# Replacing residues in a minibinder for a Kitasatospora protein

The target is an integron gene cassette protein from Kitasatospora.

Target sequence: MKLFIRALIIGDIDGEQVPEIAATSLDSFSHNPFVVFADGWEIEVGTTSDLRGDATWQPGIERSTYYLDCWPESELSWQEIYAALDKLRHGFEAAGTRLAWQLIDQLAE

Starting binder sequence: SNGEGKRYIEPIVADILSMFLASDGENEELGVTASSEDKKSFFNLLDELEEEIEELSVEEAVEYLIEALESSEELSEEFAEALVELIRRR

The predicted pose of the binder on its target:
Amino acid sequence: MKLFIRALIIGDIDGEQVPEIAATSLDSFSHNPFVVFADGWEIEVGTTSDLRGDATWQPGIERSTYYLDCWPESELSWQEIYAALDKLRHGFEAAGTRLAWQLIDQLAE
Amino acid sequence: SNGEGKRYIEPIVADILSMFLASDGENEELGVTASSEDKKSFFNLLDELEEEIEELSVEEAVEYLIEALESSEELSEEFAEALVELIRRR
């Protein structure tokens, strides 16, 4: 898999809630403050200030404090990808936030 | 040259994906309201096409996708036309 999906979390939320909401949204229990593992996904949690100067930086990042970088396993279908991301969207919306999405191409030069 | 069509189409699909995931008030670029059935049918179509476009050139892959959208019996006609128009603008 050469692409990953970034979700910018828009709205007020405690950083400690972010990995918990992501894990719960995907029916997972394996989490820590920085990474959530779910069936077919690795989801990295970070603060948008850490992306300053990063090669994957894109305009709009400054509107959120936290982000998810979602790395799907290479065998997921598009339908499986959409279904999982839709679950994340609903989970964060239930917490009073919303997600803004960016597709990041990380193909090595 | 192998896989050029697939690499060209992936960003287009990602844009469509982000439109489907946006809240209703922020997703007006498509010009139509996509039903849950239309979204599901679109991704099923993409999954069916993936192997077929893997070896195609950019022009061939785009034409193949457009023909598949236009001939689909599962997508509503209005939704398929909106997707084709979005793809052609790219």

All structures and binding outcomes here are computed predictions, untested by experiment.

## p.Glu10Val, p.Leu21Ile and p.Lys40Glu

These binder replacements are predicted to reduce affinity, so the starting design remains the current lead. Binder Leu21 originally nestles among target Tyr82, Leu85, Asp86 and Trp101, while Glu10 grazes target Leu3 and Lys40 meets target Gln79. Isoleucine branches closer to the backbone and may fit less well, but the variant has no reliable pose to confirm this.

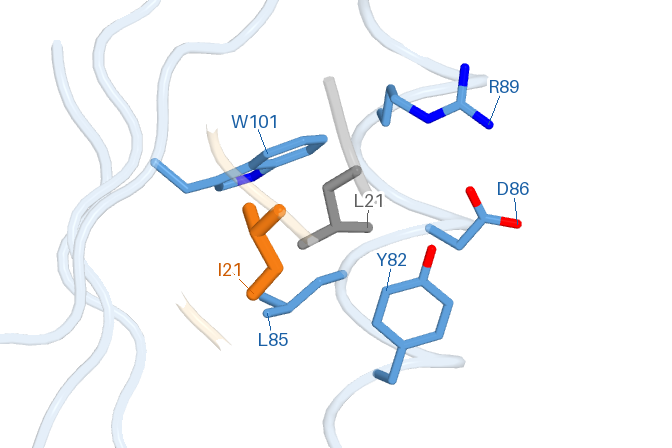
Binder p.Leu21Ile, with the old side chain gray and the new one orange, beside target Tyr82, Leu85, Asp86 and Trp101 in blue. Each close-up shows one of several predicted models, with close polar atoms joined by dashes; the description keeps to bonds found in a majority of the models.

## p.Lys39Tyr, p.Phe43Met and p.Asp47Phe

Placed in the current lead, these replacements shift predicted binding sharply for the worse. All sit in binder helix 3, which covers target Ser77, Trp78, Gln79 and Tyr82. Phenylalanine cannot reproduce the hydrogen bonds from binder Asp47 to the target backbone, one possible reason no convincing complex emerges.

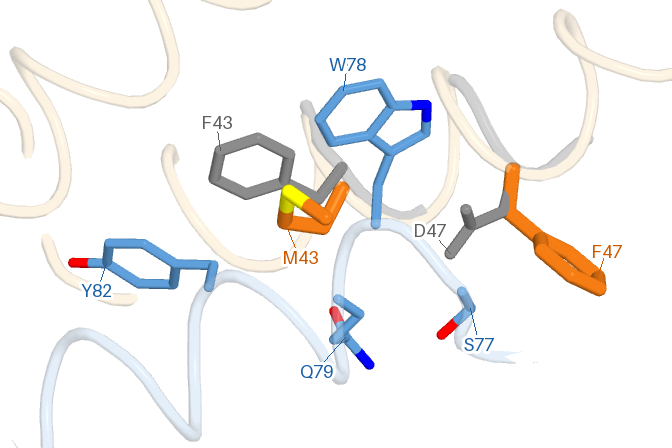
Binder p.Asp47Phe and p.Phe43Met, overlaid on the earlier pose beside target Trp78, Gln79 and Tyr82.

## p.Asp47Asn

Predicted affinity after p.Asp47Asn stands below that of the current lead. Binder Asp47 hydrogen-bonds to the backbone of target Trp78 and Gln79, at the start of a helix. Asparagine is similar in size but neutral, and its placement is uncertain. The result suggests that a negative charge suits this helix end.

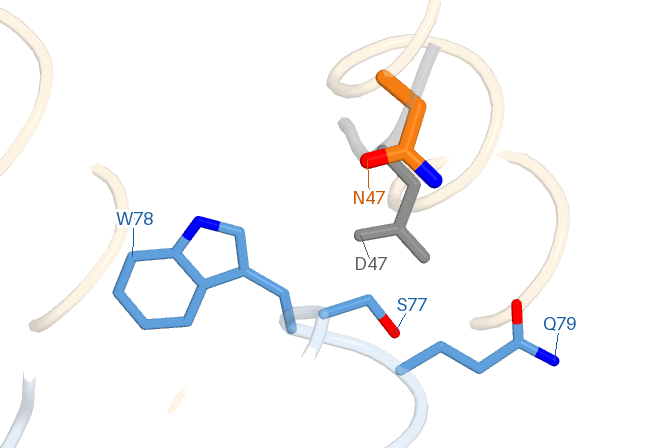
Binder p.Asp47Asn beside target Ser77, Trp78 and Gln79.

## p.Leu17Ile, p.Phe43His and p.Leu46Phe

Relative to the current lead, this variant is a poorer predicted binder. The original residues form a hydrophobic surface against target Trp78 and Tyr82. Reshaping it and adding a polar histidine may spoil the fit, though the new contacts are unresolved.

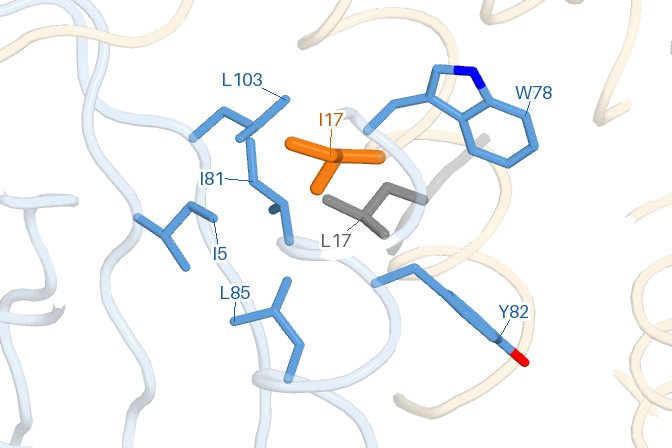
Binder p.Leu17Ile among target Trp78, Ile81, Tyr82 and Leu85.

## p.Val13Leu, p.Lys40Leu and p.Asp47Leu

For this variant, computed affinity declines steeply. Binder Val13 and Lys40 normally rest against target Trp78 and Gln79, respectively. The leucines yield no dependable pose, perhaps because extra hydrophobic surface cannot replace the hydrogen bonds of binder Asp47.

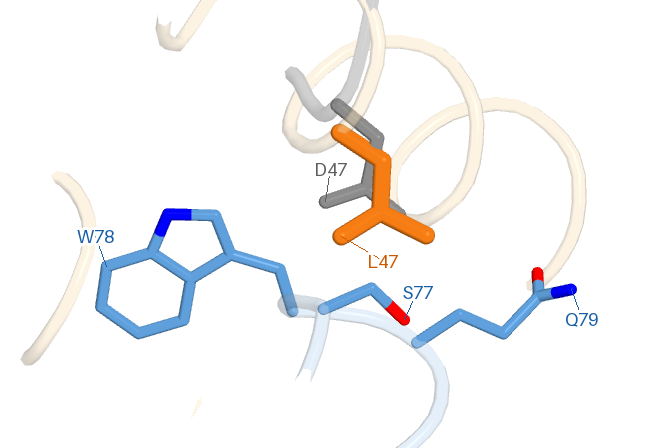
Binder p.Asp47Leu, overlaid on the earlier pose beside target Ser77, Trp78 and Gln79.

## p.Phe20Tyr, p.Glu26Asp and p.Asp47Ala

The predicted verdict on this trio is much weaker binding. In the current lead, binder Phe20 touches target Tyr82, and binder Glu26 forms a salt bridge with target Arg98. A shorter acid might strain that bridge, and alanine at 47 has no hydrogen-bonding side chain, but the variant's geometry is uncertain.

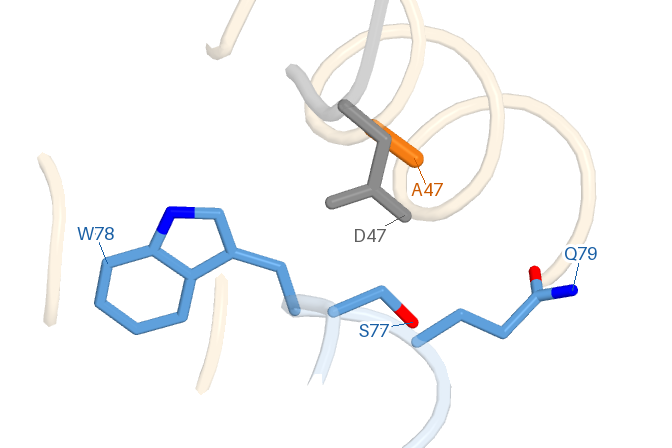
Binder p.Asp47Ala, superimposed on the earlier pose near target Ser77, Trp78 and Gln79.

## p.Phe20Trp, p.Lys39Arg and p.Phe43His

This variant is classed as strongly affinity-reducing in the prediction. The original binder residues all surround target Tyr82. Added bulk and a more polar ring may disturb that enclosure, although no trustworthy structure shows how.

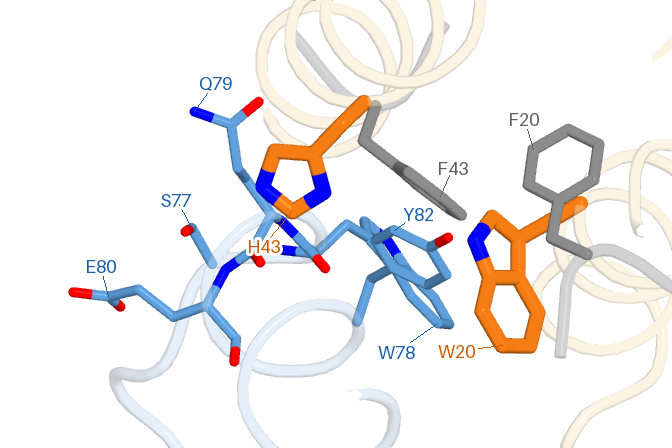
Binder p.Phe43His and p.Phe20Trp, overlaid on the earlier pose beside target Trp78, Gln79 and Tyr82.

## p.Glu10Phe, p.Ala14Gly and p.Asn44Asp

Introducing these replacements gives a large unfavorable shift in modelled binding. Binder Ala14 sits against target Leu103, while binder Glu10 and Asn44 only brush target Leu3 and Gln79. The variant cannot be placed reliably, and these modest contacts do not explain the size of the loss.

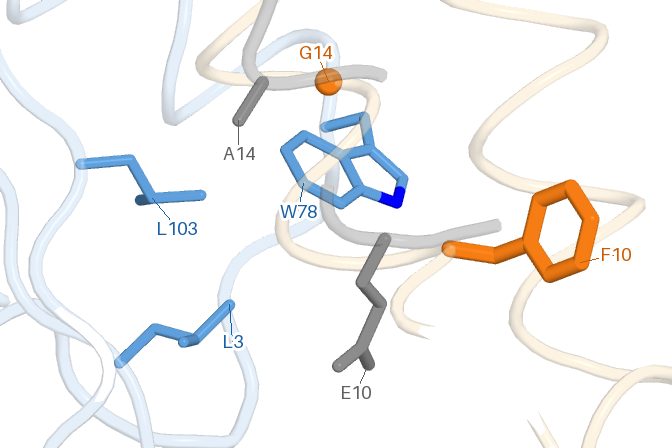
Binder p.Glu10Phe and p.Ala14Gly, superimposed on the earlier pose near target Leu3, Trp78 and Leu103.

## p.Phe20Tyr, p.Glu26Gln and p.Phe43Gly

Expected affinity after these replacements falls far below that of the current lead. Glycine removes the binder ring that spans target Trp78, Gln79 and Tyr82, and glutamine removes the charge paired with target Arg98. Either could contribute to the lack of a settled pose.

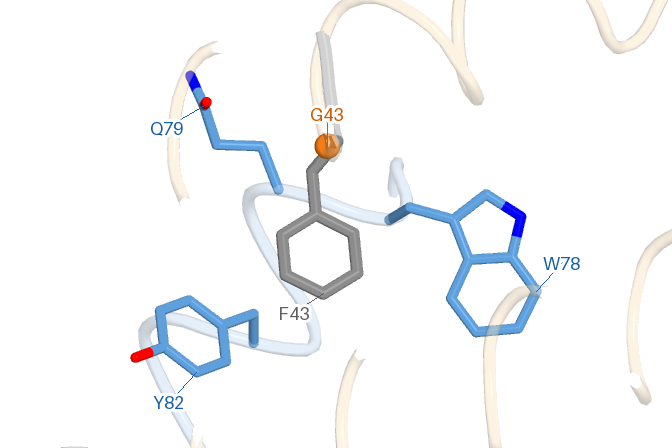
Binder p.Phe43Gly, overlaid on the earlier pose beside target Trp78, Gln79 and Tyr82.

## p.Ser18Phe, p.Leu21Arg and p.Phe43Gln

This combination makes a much poorer predicted binder than the current lead. Binder Ser18 only skims target Trp101, whereas Leu21 and Phe43 supply broad hydrophobic contact. Making those two charged or polar is plausibly costly, and phenylalanine may be too bulky at 18. No clear binding mode emerges.

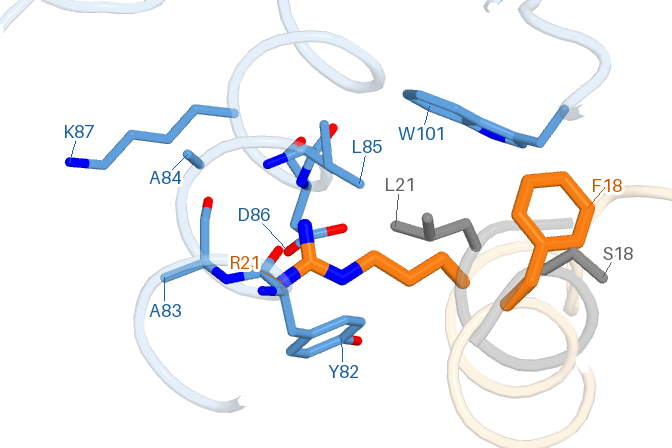
Binder p.Leu21Arg and p.Ser18Phe, laid onto the earlier pose near target Tyr82, Leu85, Asp86 and Trp101.

## p.Glu26Tyr, p.Leu46Phe and p.Asp47Ile

Predicted affinity drops sharply for this variant. It gives up the acids that engage target Arg98 and the target backbone, and enlarges a side chain against target Trp78. Lost polar contacts or crowding could be responsible, but the pose is too uncertain to tell.

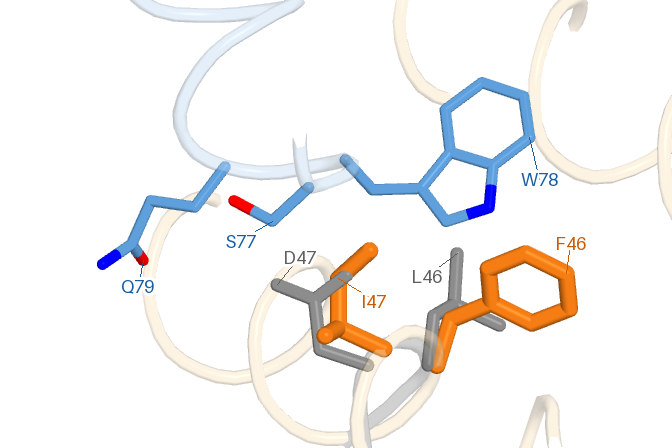
Binder p.Asp47Ile and p.Leu46Phe, overlaid on the earlier pose beside target Ser77, Trp78 and Gln79.

## p.Phe43Trp

The computed verdict on p.Phe43Trp is roughly steady binding. Tryptophan covers target Trp78, Gln79 and Tyr82 just as phenylalanine does, suggesting that a larger aromatic fits but adds little. The starting design remains the current lead.

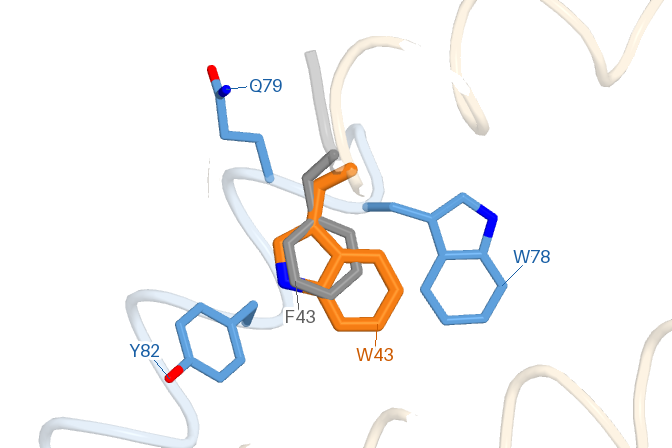
Binder p.Phe43Trp beside target Trp78, Gln79 and Tyr82.

## p.Ser18Leu

This replacement is predicted to be strongly affinity-enhancing. Where serine in binder helix 1 hardly reaches target Trp101, leucine lies across the target's strand residues Ile5, Trp101, Gln102 and Leu103. It probably buries a hydrophobic patch that the small, polar serine leaves unfilled.

Elsewhere, binder Glu10 and Ala14 gain contact with target Trp78, and binder Leu17 with target Ile81. Binder Asp47 loses its packing against target Ser77 and Trp78 and its hydrogen bond to the latter, a cost the gains apparently outweigh. This variant becomes the current lead.

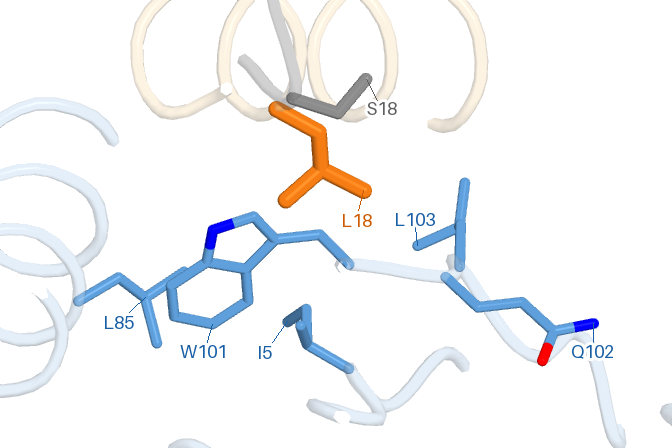
Binder p.Ser18Leu among target Ile5, Trp101, Gln102 and Leu103.

## p.Leu17Phe

Placed in the current lead, p.Leu17Phe shifts predicted binding very unfavorably. The ring keeps leucine's contacts with target Trp78, Ile81 and Tyr82 and adds Leu85, but binder Ala14 loses touch with target Trp78. The extra bulk may wedge the surfaces apart, so reaching more residues need not mean fitting better.

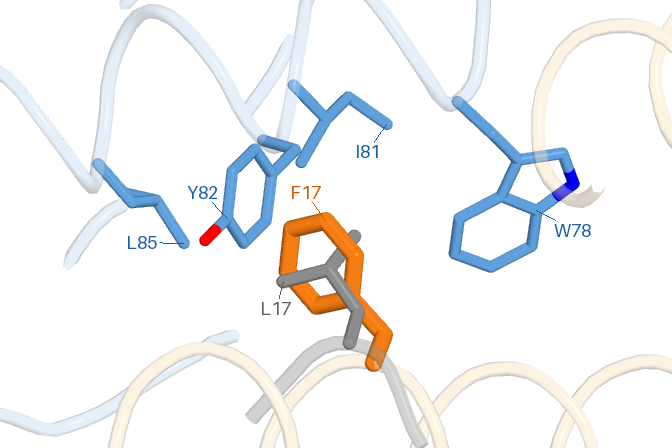
Binder p.Leu17Phe among target Trp78, Ile81, Tyr82 and Leu85.

## p.Glu10Tyr, p.Leu21Phe and p.Ser23Gln

Modelled affinity for this variant stands far below that of the current lead. Binder position 10 still meets target Trp78, Phe21 adds target Arg89 to leucine's partners, and position 23 makes no lasting contact either way. Binder Pro11 also gains target Met1. These contacts do not explain the loss, though the rings may fit awkwardly.

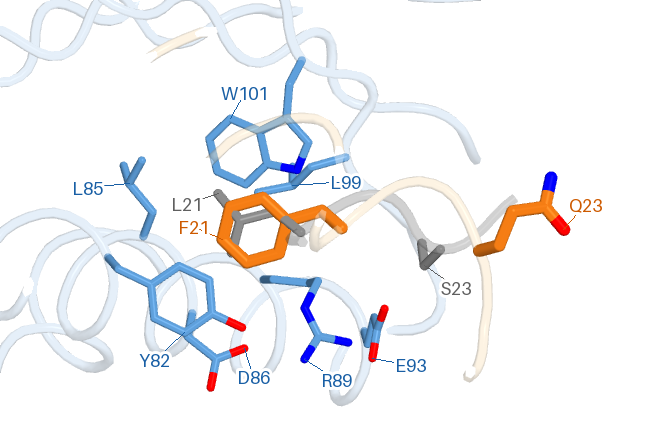
Binder p.Leu21Phe and p.Ser23Gln, with target Tyr82, Leu85, Asp86, Arg89 and Trp101.

## p.Pro11Phe, p.Asp15Glu and p.Ala22Ser

Relative to the current lead, these replacements make a better predicted binder, and all are carried forward. Binder Pro11 contacts target Leu3, while Phe11 also reaches target Leu103. Binder position 15 still only grazes that leucine, and loop position 22 has no stable partner. Wider hydrophobic coverage or removing a helical proline could help, but no replacement is tested alone.

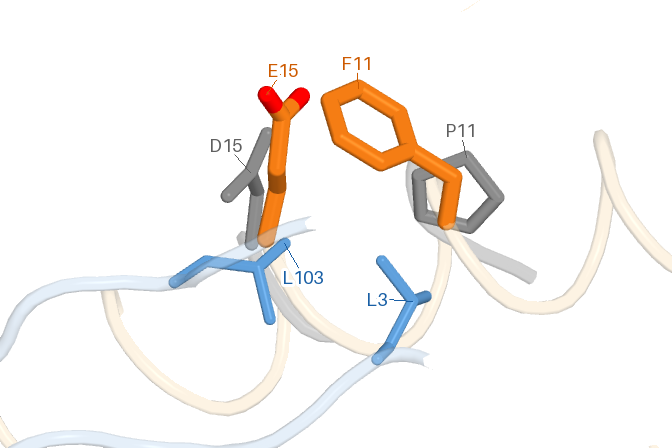
Binder p.Pro11Phe and p.Asp15Glu beside target Leu3 and Leu103.

## p.Ala14Gly, p.Asn27Arg and p.Leu46Val

For this variant, predicted affinity improves, making it the current lead. Binder Gly14 only brushes target Trp78 and Leu103, which alanine rests against. Binder Val46 keeps leucine's contact with target Trp78, and position 27 still makes no consistent contact.

Binder Asp47 regains target Ser77 and its hydrogen bond to the Trp78 backbone, and binder Leu18 renews contact with target Gln102, while binder Lys39 loses a hydrogen bond to target Tyr82. Smaller side chains may let the helices settle closer. However, p.Ala14Gly also appears in an earlier, much poorer variant, so the credit belongs to the combination.

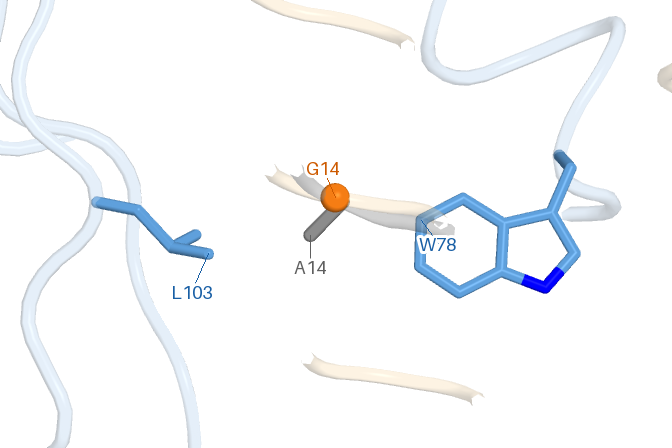
Binder p.Ala14Gly beside target Trp78 and Leu103.

## p.Glu10Trp, p.Phe11Trp and p.Leu18Phe

The predicted verdict here is greatly worsened binding, and the current lead stays. Binder Trp10 adds target Leu3, binder Trp11 adds target Leu3 and Asp105, and Phe18 keeps leucine's partners. Binder Arg7 even gains a salt bridge to target Asp105. The contacts leave the decline unexplained, although overcrowding is plausible.

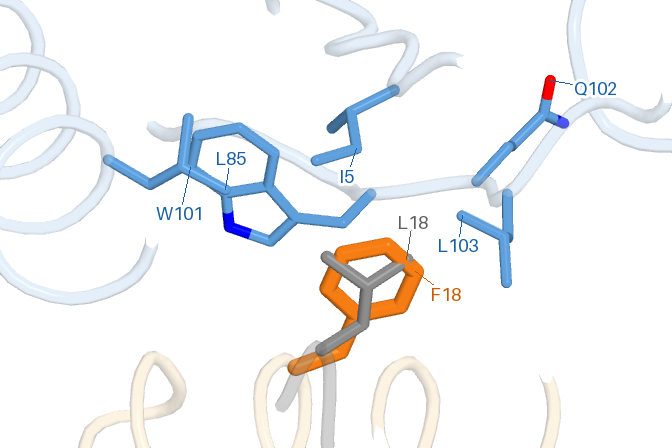
Binder p.Leu18Phe among target Ile5, Trp101, Gln102 and Leu103.

## The final design and what the target wants

The best design carries p.Pro11Phe, p.Ala14Gly, p.Asp15Glu, p.Ser18Leu, p.Ala22Ser, p.Asn27Arg and p.Leu46Val. It is predicted to bind far better than the starting design, with a confidently modelled interface.

Final binder sequence: SNGEGKRYIEFIVGEILLMFLSSDGEREELGVTASSEDKKSFFNLVDELEEEIEELSVEEAVEYLIEALESSEELSEEFAEALVELIRRR

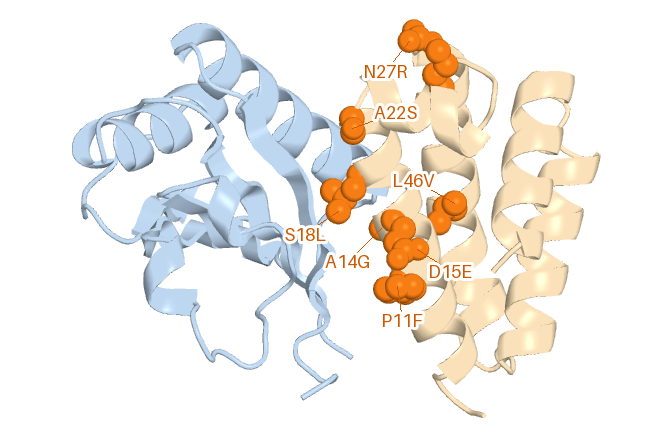
The final complex, with the target pale blue, the binder pale orange and side chains that differ from the start as orange spheres.

The predictions favor a hydrophobic face covering both the target helix around Trp78 and Tyr82 and the strands bearing Ile5, Trp101 and Leu103. On binder helix 1, leucine at 18 gives the clearest gain, alongside Leu17 and Leu21, with Val13 and Phe20 completing the surface. Phenylalanine at 11 and smaller residues at 14 and 46 are supported only as parts of combinations.

On binder helix 3, the predictions favor phenylalanine or tryptophan at 43 and aspartate at 47, where even asparagine weakens the starting design's modelled binding. They argue against phenylalanine at 17 and, on the less direct evidence of combined replacements, against aromatics at 10, 18 and 21 or small or polar residues at 43. Filling the open hydrophobic patch with a side chain of matching size appears to matter more than adding contacts through bulk.